# Mutating a minibinder against the Prp protease

The target is the ribosomal processing cysteine protease Prp from Clostridia.

Target sequence: MIRAAFQYDRKGRIAAFRMEGHARGWRPWPDLICAGVSAIAQTVIGSLGELAGIEPDYVLERGYIACSLVYPEDEKQAAAAATLMESARIGCLQIGDSYGNKYLTVVDLPPEDIKGDNHD

Starting minibinder: MSSSEFEELERKLLKPVESAANALRRKAAESEENDGEFSPEGVRKLRRIAGRMVDNARRFLEEVREARAS

Here is the predicted structure of the unmutated complex.
Amino acid sequence: MIRAAFQYDRKGRIAAFRMEGHARGWRPWPDLICAGVSAIAQTVIGSLGELAGIEPDYVLERGYIACSLVYPEDEKQAAAAATLMESARIGCLQIGDSYGNKYLTVVDLPPEDIKGDNHD
Amino acid sequence: MSSSEFEELERKLLKPVESAANALRRKAAESEENDGEFSPEGVRKLRRIAGRMVDNARRFLEEVREARAS
């Protein structure tokens, strides 16, 4: 099972993702799914600087991909980063759906202050 | 695994990657249509990145295909 977790910030933008897979034995499906997840994740990580001017923190290892960033105050740069991060989630959701959600699970993680006191 | 079975699995993987790429293309088109948040250069970059995402997926799938043909 591969898990793709997407961490949201308080403004509803994806600020981090983590993708990890566990081999259950060798099968064609895990290799193909890993290829798709890797293509999406590496393209997003490698393009954040080019499109958004952001240098993310990331890990690229076999069976483990992680990326996190701090959104800049500049609205255009922030929108560019959010666009790339959301494309990663869309792709992972579609990969999971194509295989009946048996091999890839997408998990959305809400902002860290889930039950925090909001003045409103 | 037969060639037709591999081709079916390949299509099931490439279509989802294209969906992620199309999210970027949609943003590019919206920006052009509505005098949007991306400059003309940003729009070109979005389209280039979308293409790169699909190309990377095709490259990884070729490696899987070659490993099975041997």
């Amino acid at each position: 099972m591969i898990r793709a977790a997407f961490q949201y910030d308080r403004k509803g933008r994806i600020a981090a993702f983590r993708m990890e897979g566990h081999a259950r034995g060798w099968r064609p499906w895990p290799d193909l799914i890993c290829a798709g997840v890797s293509a999406i994740a590496q393209t997003v990580i490698g393009s954040l600087g080019e499109l958004a001017g952001i240098e993310p923190d990331y890990v690229l290892e076999r069976g483990y991909i992680a990326c996190s960033l701090v959104y800049p105050e500049d609205e255009k740069q922030a929108a560019a980063a959010a666009t790339l991060m959301e494309s990663a989630r869309i792709g992972c959701l579609q990969i999971g759906d194509s295989y009946g959600n048996k091999y890839l699970t997408v998990v959305d993680l809400p902002p860290e202050d889930i039950k925090g006191d909001n003045h409103d | 695994m037969s060639s037709s079975e591999f081709e079916e699995l390949e299509r099931k993987l490439l279509k989802p990657v294209e969906s992620a790429a199309n999210a970027l293309r949609r943003k590019a088109a919206e920006s052009e249509e509505n005098d949007g948040e991306f400059s003309p250069e940003g729009v070109r970059k979005l389209r280039r990145i979308a293409g790169r995402m699909v190309d990377n997926a095709r490259r990884f799938l070729e490696e899987v295909r070659e490993a099975r043909a041997s």

Nothing here is measured: the structures are predictions, and every effect on binding is a computed judgment of the modelled interface.

## 1. L24Q/M53I

In the starting binder, L24 on helix 1 rests against target T83, L84 and S87, while M53 on helix 2 meets target I40 and T43. Predicted affinity decreases, so the starting design remains the current lead. The variant has no reliably modelled binding position. A polar amide at 24 or a branched side chain at 53 may disrupt packing, but their effects can't be separated.

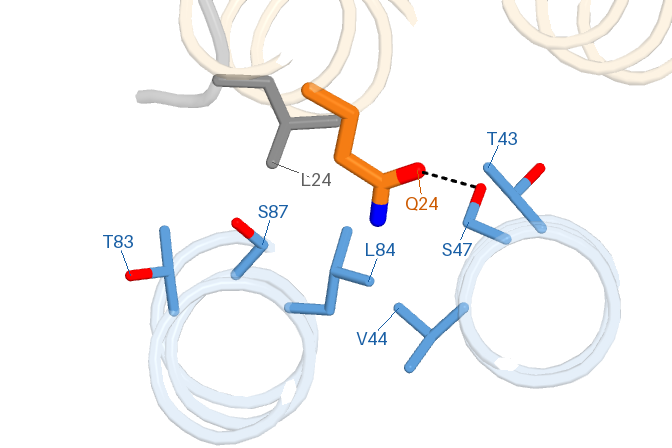
L24Q near target T43, T83, L84 and S87, with the old side chain gray, the new one orange and target residues blue. These views use one predicted model apiece and draw its polar contacts as dashes; the text follows the consensus of the predictions, so the two can differ.

## 2. L9K/E37P

Binder L9, on helix 1, touches target W29, L32 and Y99, with a backbone hydrogen bond to Y99. E37, in the binder's loop, only grazes target K76 and A79. The pair comes out behind in the prediction and is dropped. Its placement is uncertain; lysine may suit that patch poorly, or proline may distort the loop.

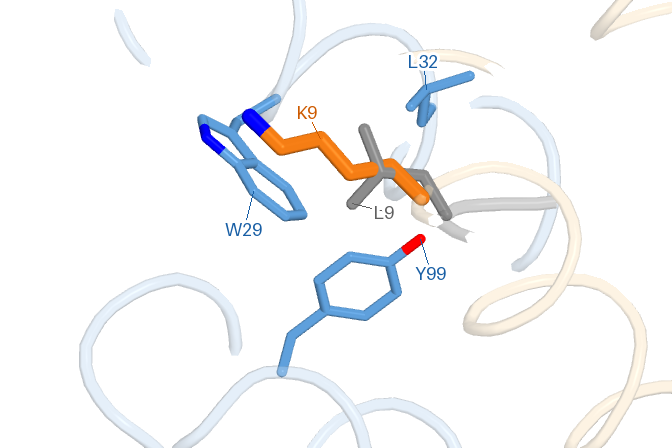
L9K beside target W29, L32 and Y99.

## 3. F60K

F60, on binder helix 2, lies across target A35, S38 and A39. Predicted affinity increases sharply, making this variant the current lead.

K60 keeps that packing and adds a hydrogen bond to target Q42. Elsewhere, binder S19 now touches target Q94, and binder R68 forms a salt bridge with target D31. Lysine probably fits because its carbon chain covers the small residues while its amine reaches a polar partner, which phenylalanine cannot engage in the same way.

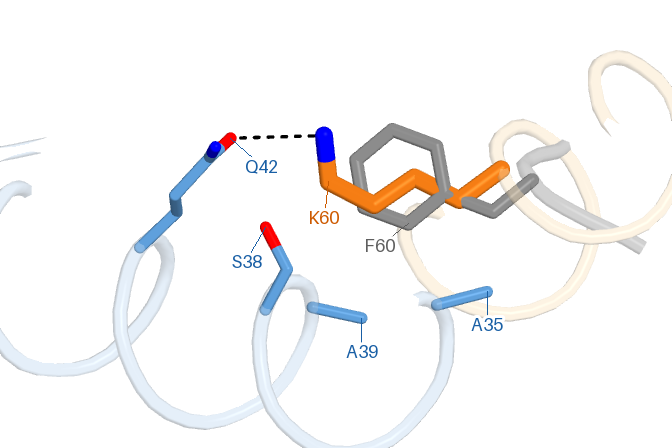
F60K with target A35, S38, A39 and Q42.

## 4. R68P

Near the end of binder helix 2, R68 leans on target P28 and pairs with target D31. The variant underperforms badly in silico, so arginine stays. P68 makes no consistent target contact, and binder R52 loses its hydrogen bond to target S47. Proline removes the charge and lacks a backbone NH, so it may also fray the helix.

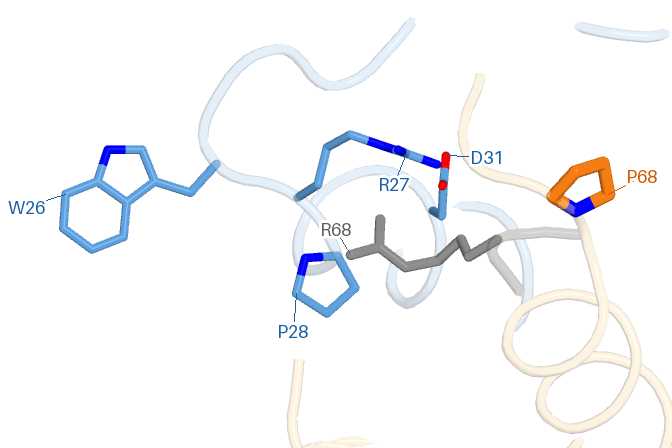
R68P near target W26, R27, P28 and D31.

## 5. M53Y

Binder M53 sits against target I40 and T43. With tyrosine there, predicted affinity is essentially unchanged, and the current lead keeps methionine.

Y53 retains both partners and reaches target S87, hydrogen bonding to it. Binder R52 gains contact with target T43, but binder K60 loses its packing against target S38 and its bond to Q42. The gains and losses plausibly cancel.

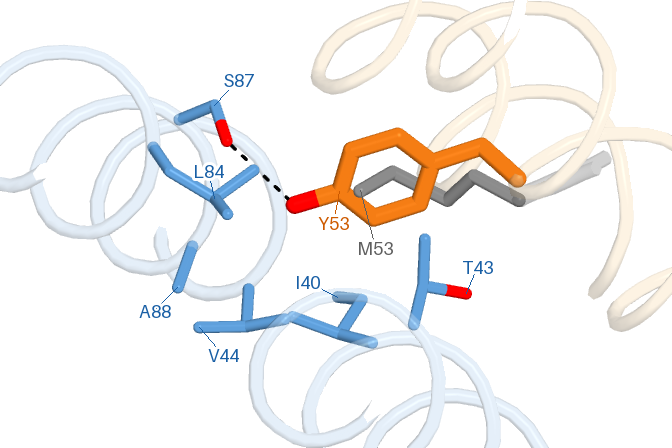
M53Y among target I40, T43, V44, L84, S87 and A88.

## 6. E37L

In the current lead, loop residue E37 contacts target A79. Leucine comes out far behind in the prediction and is not kept. No dependable complex emerges, so contacts can't explain the drop. Perhaps this loop position needs a polar side chain.

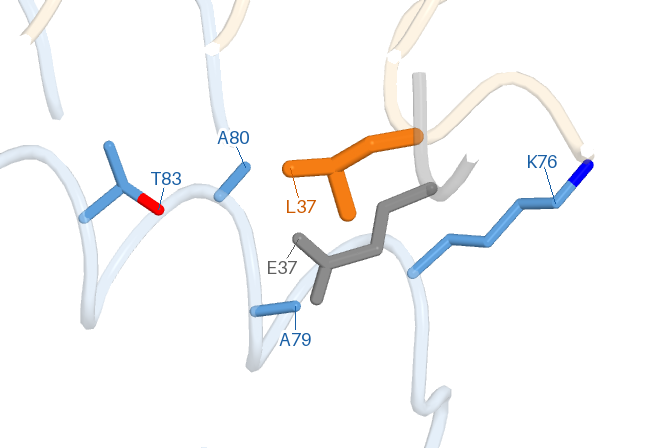
E37L near target K76, A79, A80 and T83.

## 7. K12A/R68K

K12 on binder helix 1 just brushes target S98, while binder R68 engages target P28 and D31. Predicted affinity decreases steeply, and neither mutation carries forward. The variant's binding position is unresolved. Lysine keeps the charge at 68 but lacks arginine's reach and forked hydrogen bonding group, which may matter, though K12A could equally be responsible.

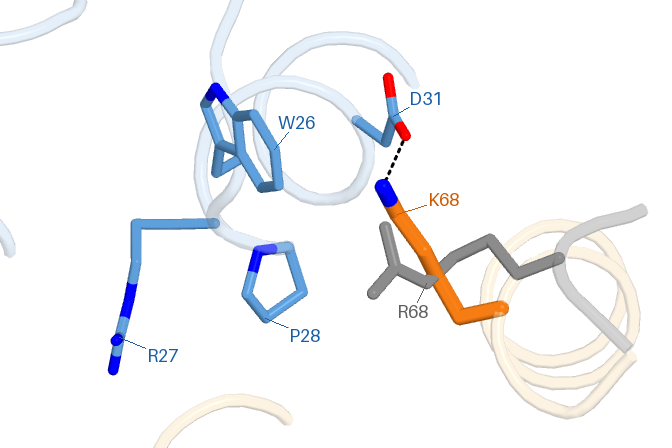
R68K alongside target W26, R27, P28 and D31.

## 8. P16L

P16, within binder helix 1, nestles against target Q94 and I95. In silico, the variant underperforms by a wide margin, leaving the current lead in place. It cannot be placed on the target with confidence. A likely explanation is that leucine is too bulky for such a close approach between helices.

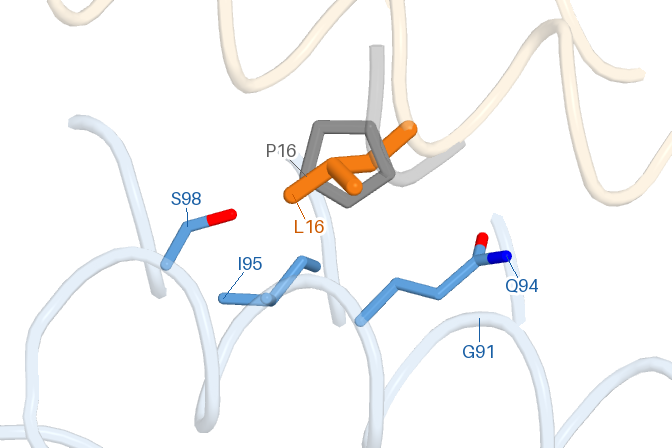
P16L facing target G91, Q94, I95 and S98.

## 9. K60R

Binder K60 covers target A35, S38 and A39 and hydrogen bonds to target Q42. Arginine comes out behind in the prediction, so lysine stays. R60 makes the same contacts, which leaves the difference unexplained.

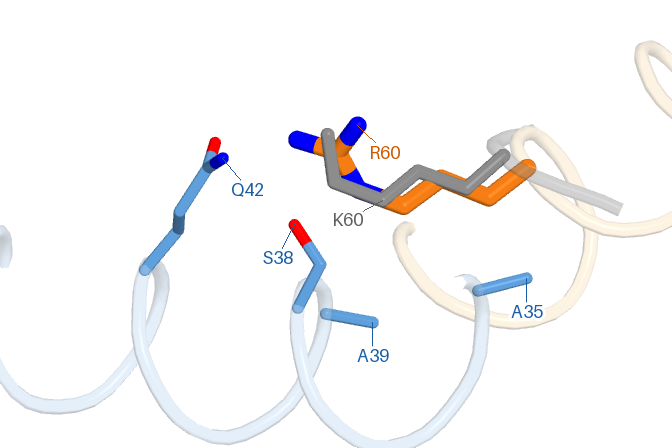
K60R with target A35, S38, A39 and Q42.

## 10. A20L

A20, on binder helix 1, makes only glancing contact with target I40, S87, I90 and G91. A large decrease in predicted affinity follows, and alanine is retained. The model yields no trustworthy arrangement of the complex. Light contact need not mean spare room, and leucine may wedge the helices apart.

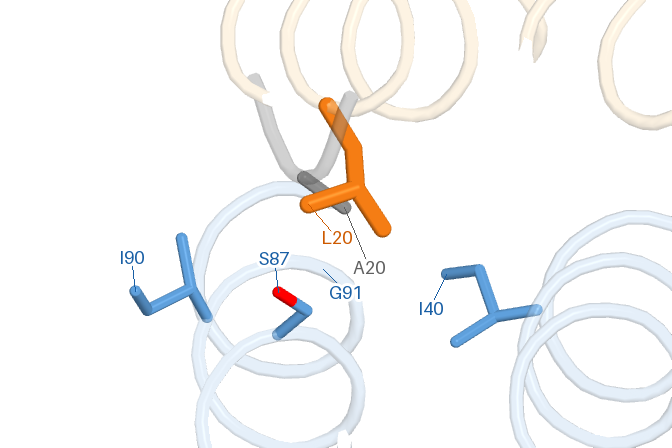
A20L among target I40, S87, I90 and G91.

## 11. K27Q

Further along binder helix 1, K27 rests on target T83. This variant falls far behind in the prediction and is set aside. Its docking is too uncertain to read contacts from, and the modest original contact offers little explanation for so large an effect.

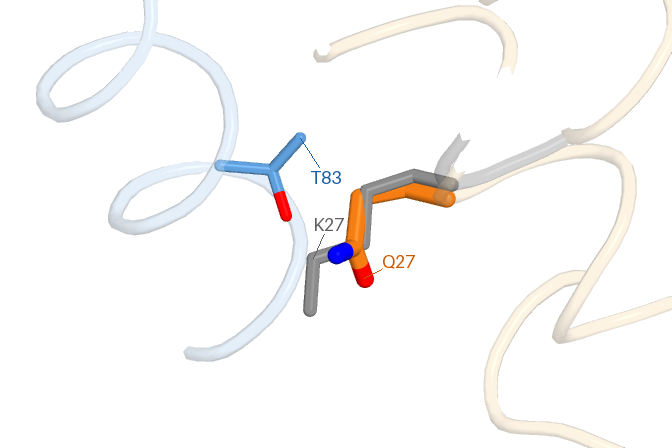
K27Q beside target T83.

## 12. L9I

In the current lead, L9 touches target P28, W29 and L32. The variant comes out about level in the prediction and is not adopted. I9 keeps only target L32, while binder F38 picks up target L51. That may compensate, or extensive hydrophobic packing at position 9 may simply be unnecessary.

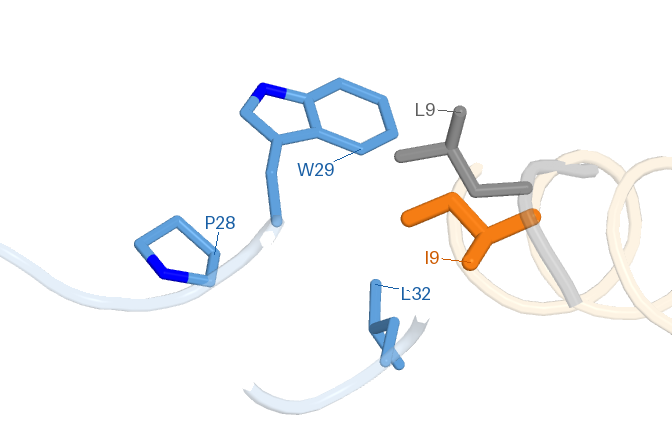
L9I near target P28, W29 and L32.

## 13. L9E

This mutation replaces the same binder leucine, lying against target P28, W29 and L32. The variant outperforms in silico and becomes the current lead, now L9E/F60K.

E9 still touches target W29 and L32, and no new contact accounts for the gain. Glutamate's carbon stem may supply enough packing while its charged tip stays hydrated.

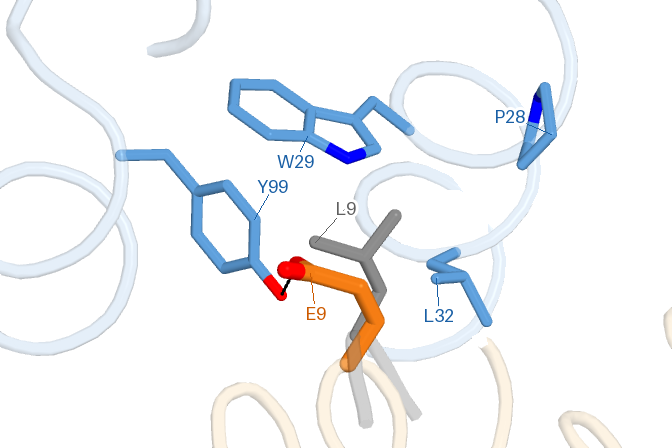
L9E with target P28, W29, L32 and Y99.

## 14. E9K/K27R

Binder E9 contacts target W29 and L32, and binder K27 contacts target T83. Predicted affinity decreases greatly, so both mutations are discarded.

K9 lies against target L32 and Y99, with a backbone hydrogen bond to Y99. R27 keeps its contact with target T83 and adds a hydrogen bond, and binder K12 gains a backbone bond to target S98. These added bonds don't explain the loss. Both variants containing K9 fare poorly, hinting that positive charge is unwelcome there, but neither isolates it.

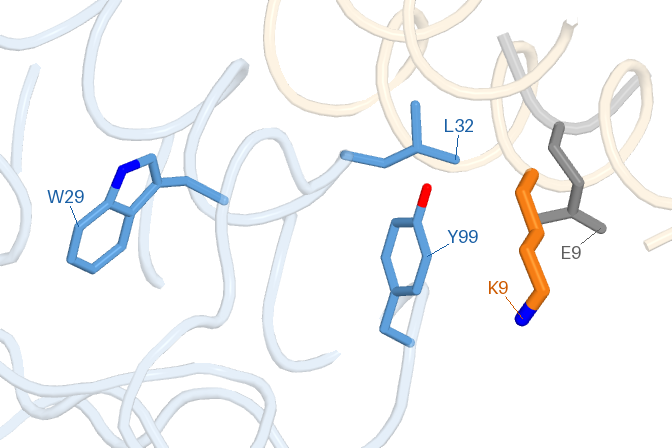
E9K beside target W29, L32 and Y99.

## 15. L13V/P16A

On binder helix 1, L13 reaches target L32, G36, I95 and Y99, while P16 meets target Q94 and I95. The pair comes out ahead in the prediction, and both mutations join the current lead.

V13 keeps target L32 and Y99, and A16 preserves proline's partners. Binder F6 gains target P28 and binder L61 gains target A35, while binder K12 leaves target Y99. Alanine may make the helix more regular without adding bulk, or the smaller valine may let it settle differently. Neither can take the credit alone.

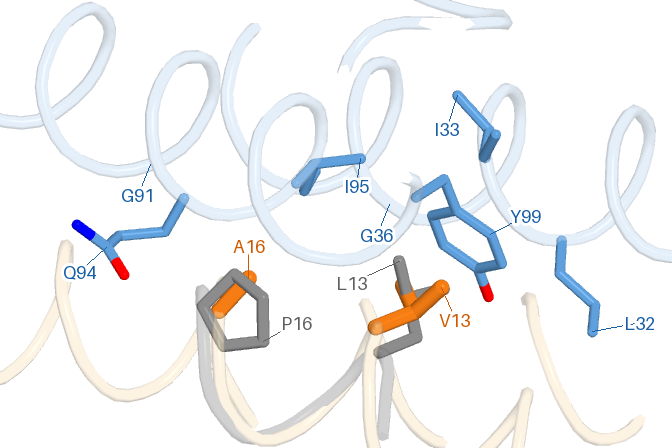
L13V/P16A against target L32, G36, Q94, I95 and Y99.

## 16. K45V/R52H

On binder helix 2, K45 hydrogen bonds to the backbone of target E50 and touches target L51. Binder R52 hydrogen bonds to target S47 and forms a salt bridge with E50. The variant underperforms in silico, and the current lead stands.

V45 only rests against target E50 and L51, and H52 merely skims target T43. Binder I49 trades target E50 for L84, and binder L61 loses target A35. Losing the polar links around E50 is the likely cost, though each mutation's share is unknown.

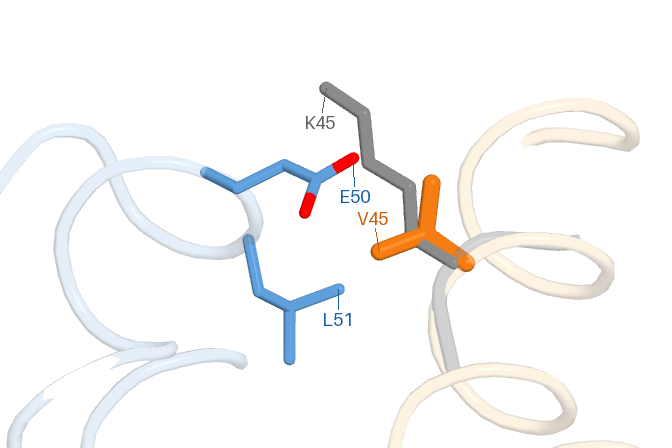
K45V next to target E50 and L51.

## The best design and what the predictions favor

The best design overall is variant 15, carrying L9E/L13V/P16A/F60K. It comes out far ahead of the start in the prediction, with a confidently modelled interface.

Final sequence: MSSSEFEEEERKVLKAVESAANALRRKAAESEENDGEFSPEGVRKLRRIAGRMVDNARRKLEEVREARAS

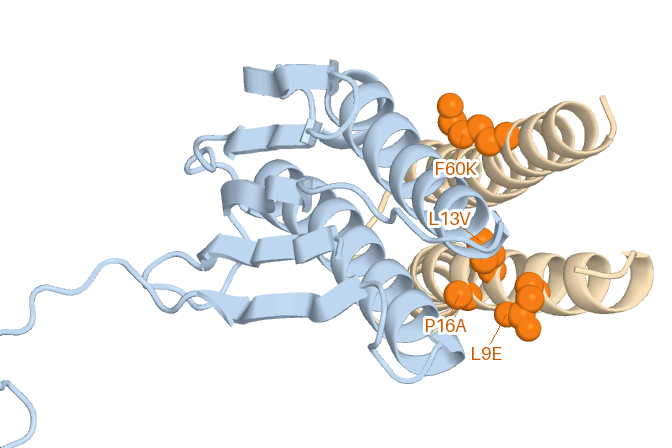
The final complex, with the target pale blue, the binder pale orange and the L9E/L13V/P16A/F60K side chains as orange spheres.

The predictions favor a hydrophobic core, with binder V13, V17, L24, L46, I49, M53, L61 and V64 covering the target surface around L32, I40, L51 and L84. Tyrosine is tolerated at 53. Binder positions 16 and 20, facing the target helix from S87 to I95, do best with small side chains, and alanine at 16 is favored together with valine at 13.

Around that core, the predictions favor particular charged residues. Lysine at binder 60 gives the clearest single gain, although its bond to target Q42 is absent from the final model, as is the salt bridge from binder R68 to target D31. Glutamate suits binder 9, where it ends up hydrogen bonding to target Y99. Long, positive side chains at binder 45, 48 and 52 complement target E50, and binder K27, E37 and R68 are worth keeping.

The binder mutations to avoid, on these predictions, are leucine at 16, 20 or 37, glutamine at 27, proline at 68, shortening 45 and 52 together, and possibly lysine at 9. Even a conservative swap that preserves the contacts, such as K60R, can lower predicted affinity.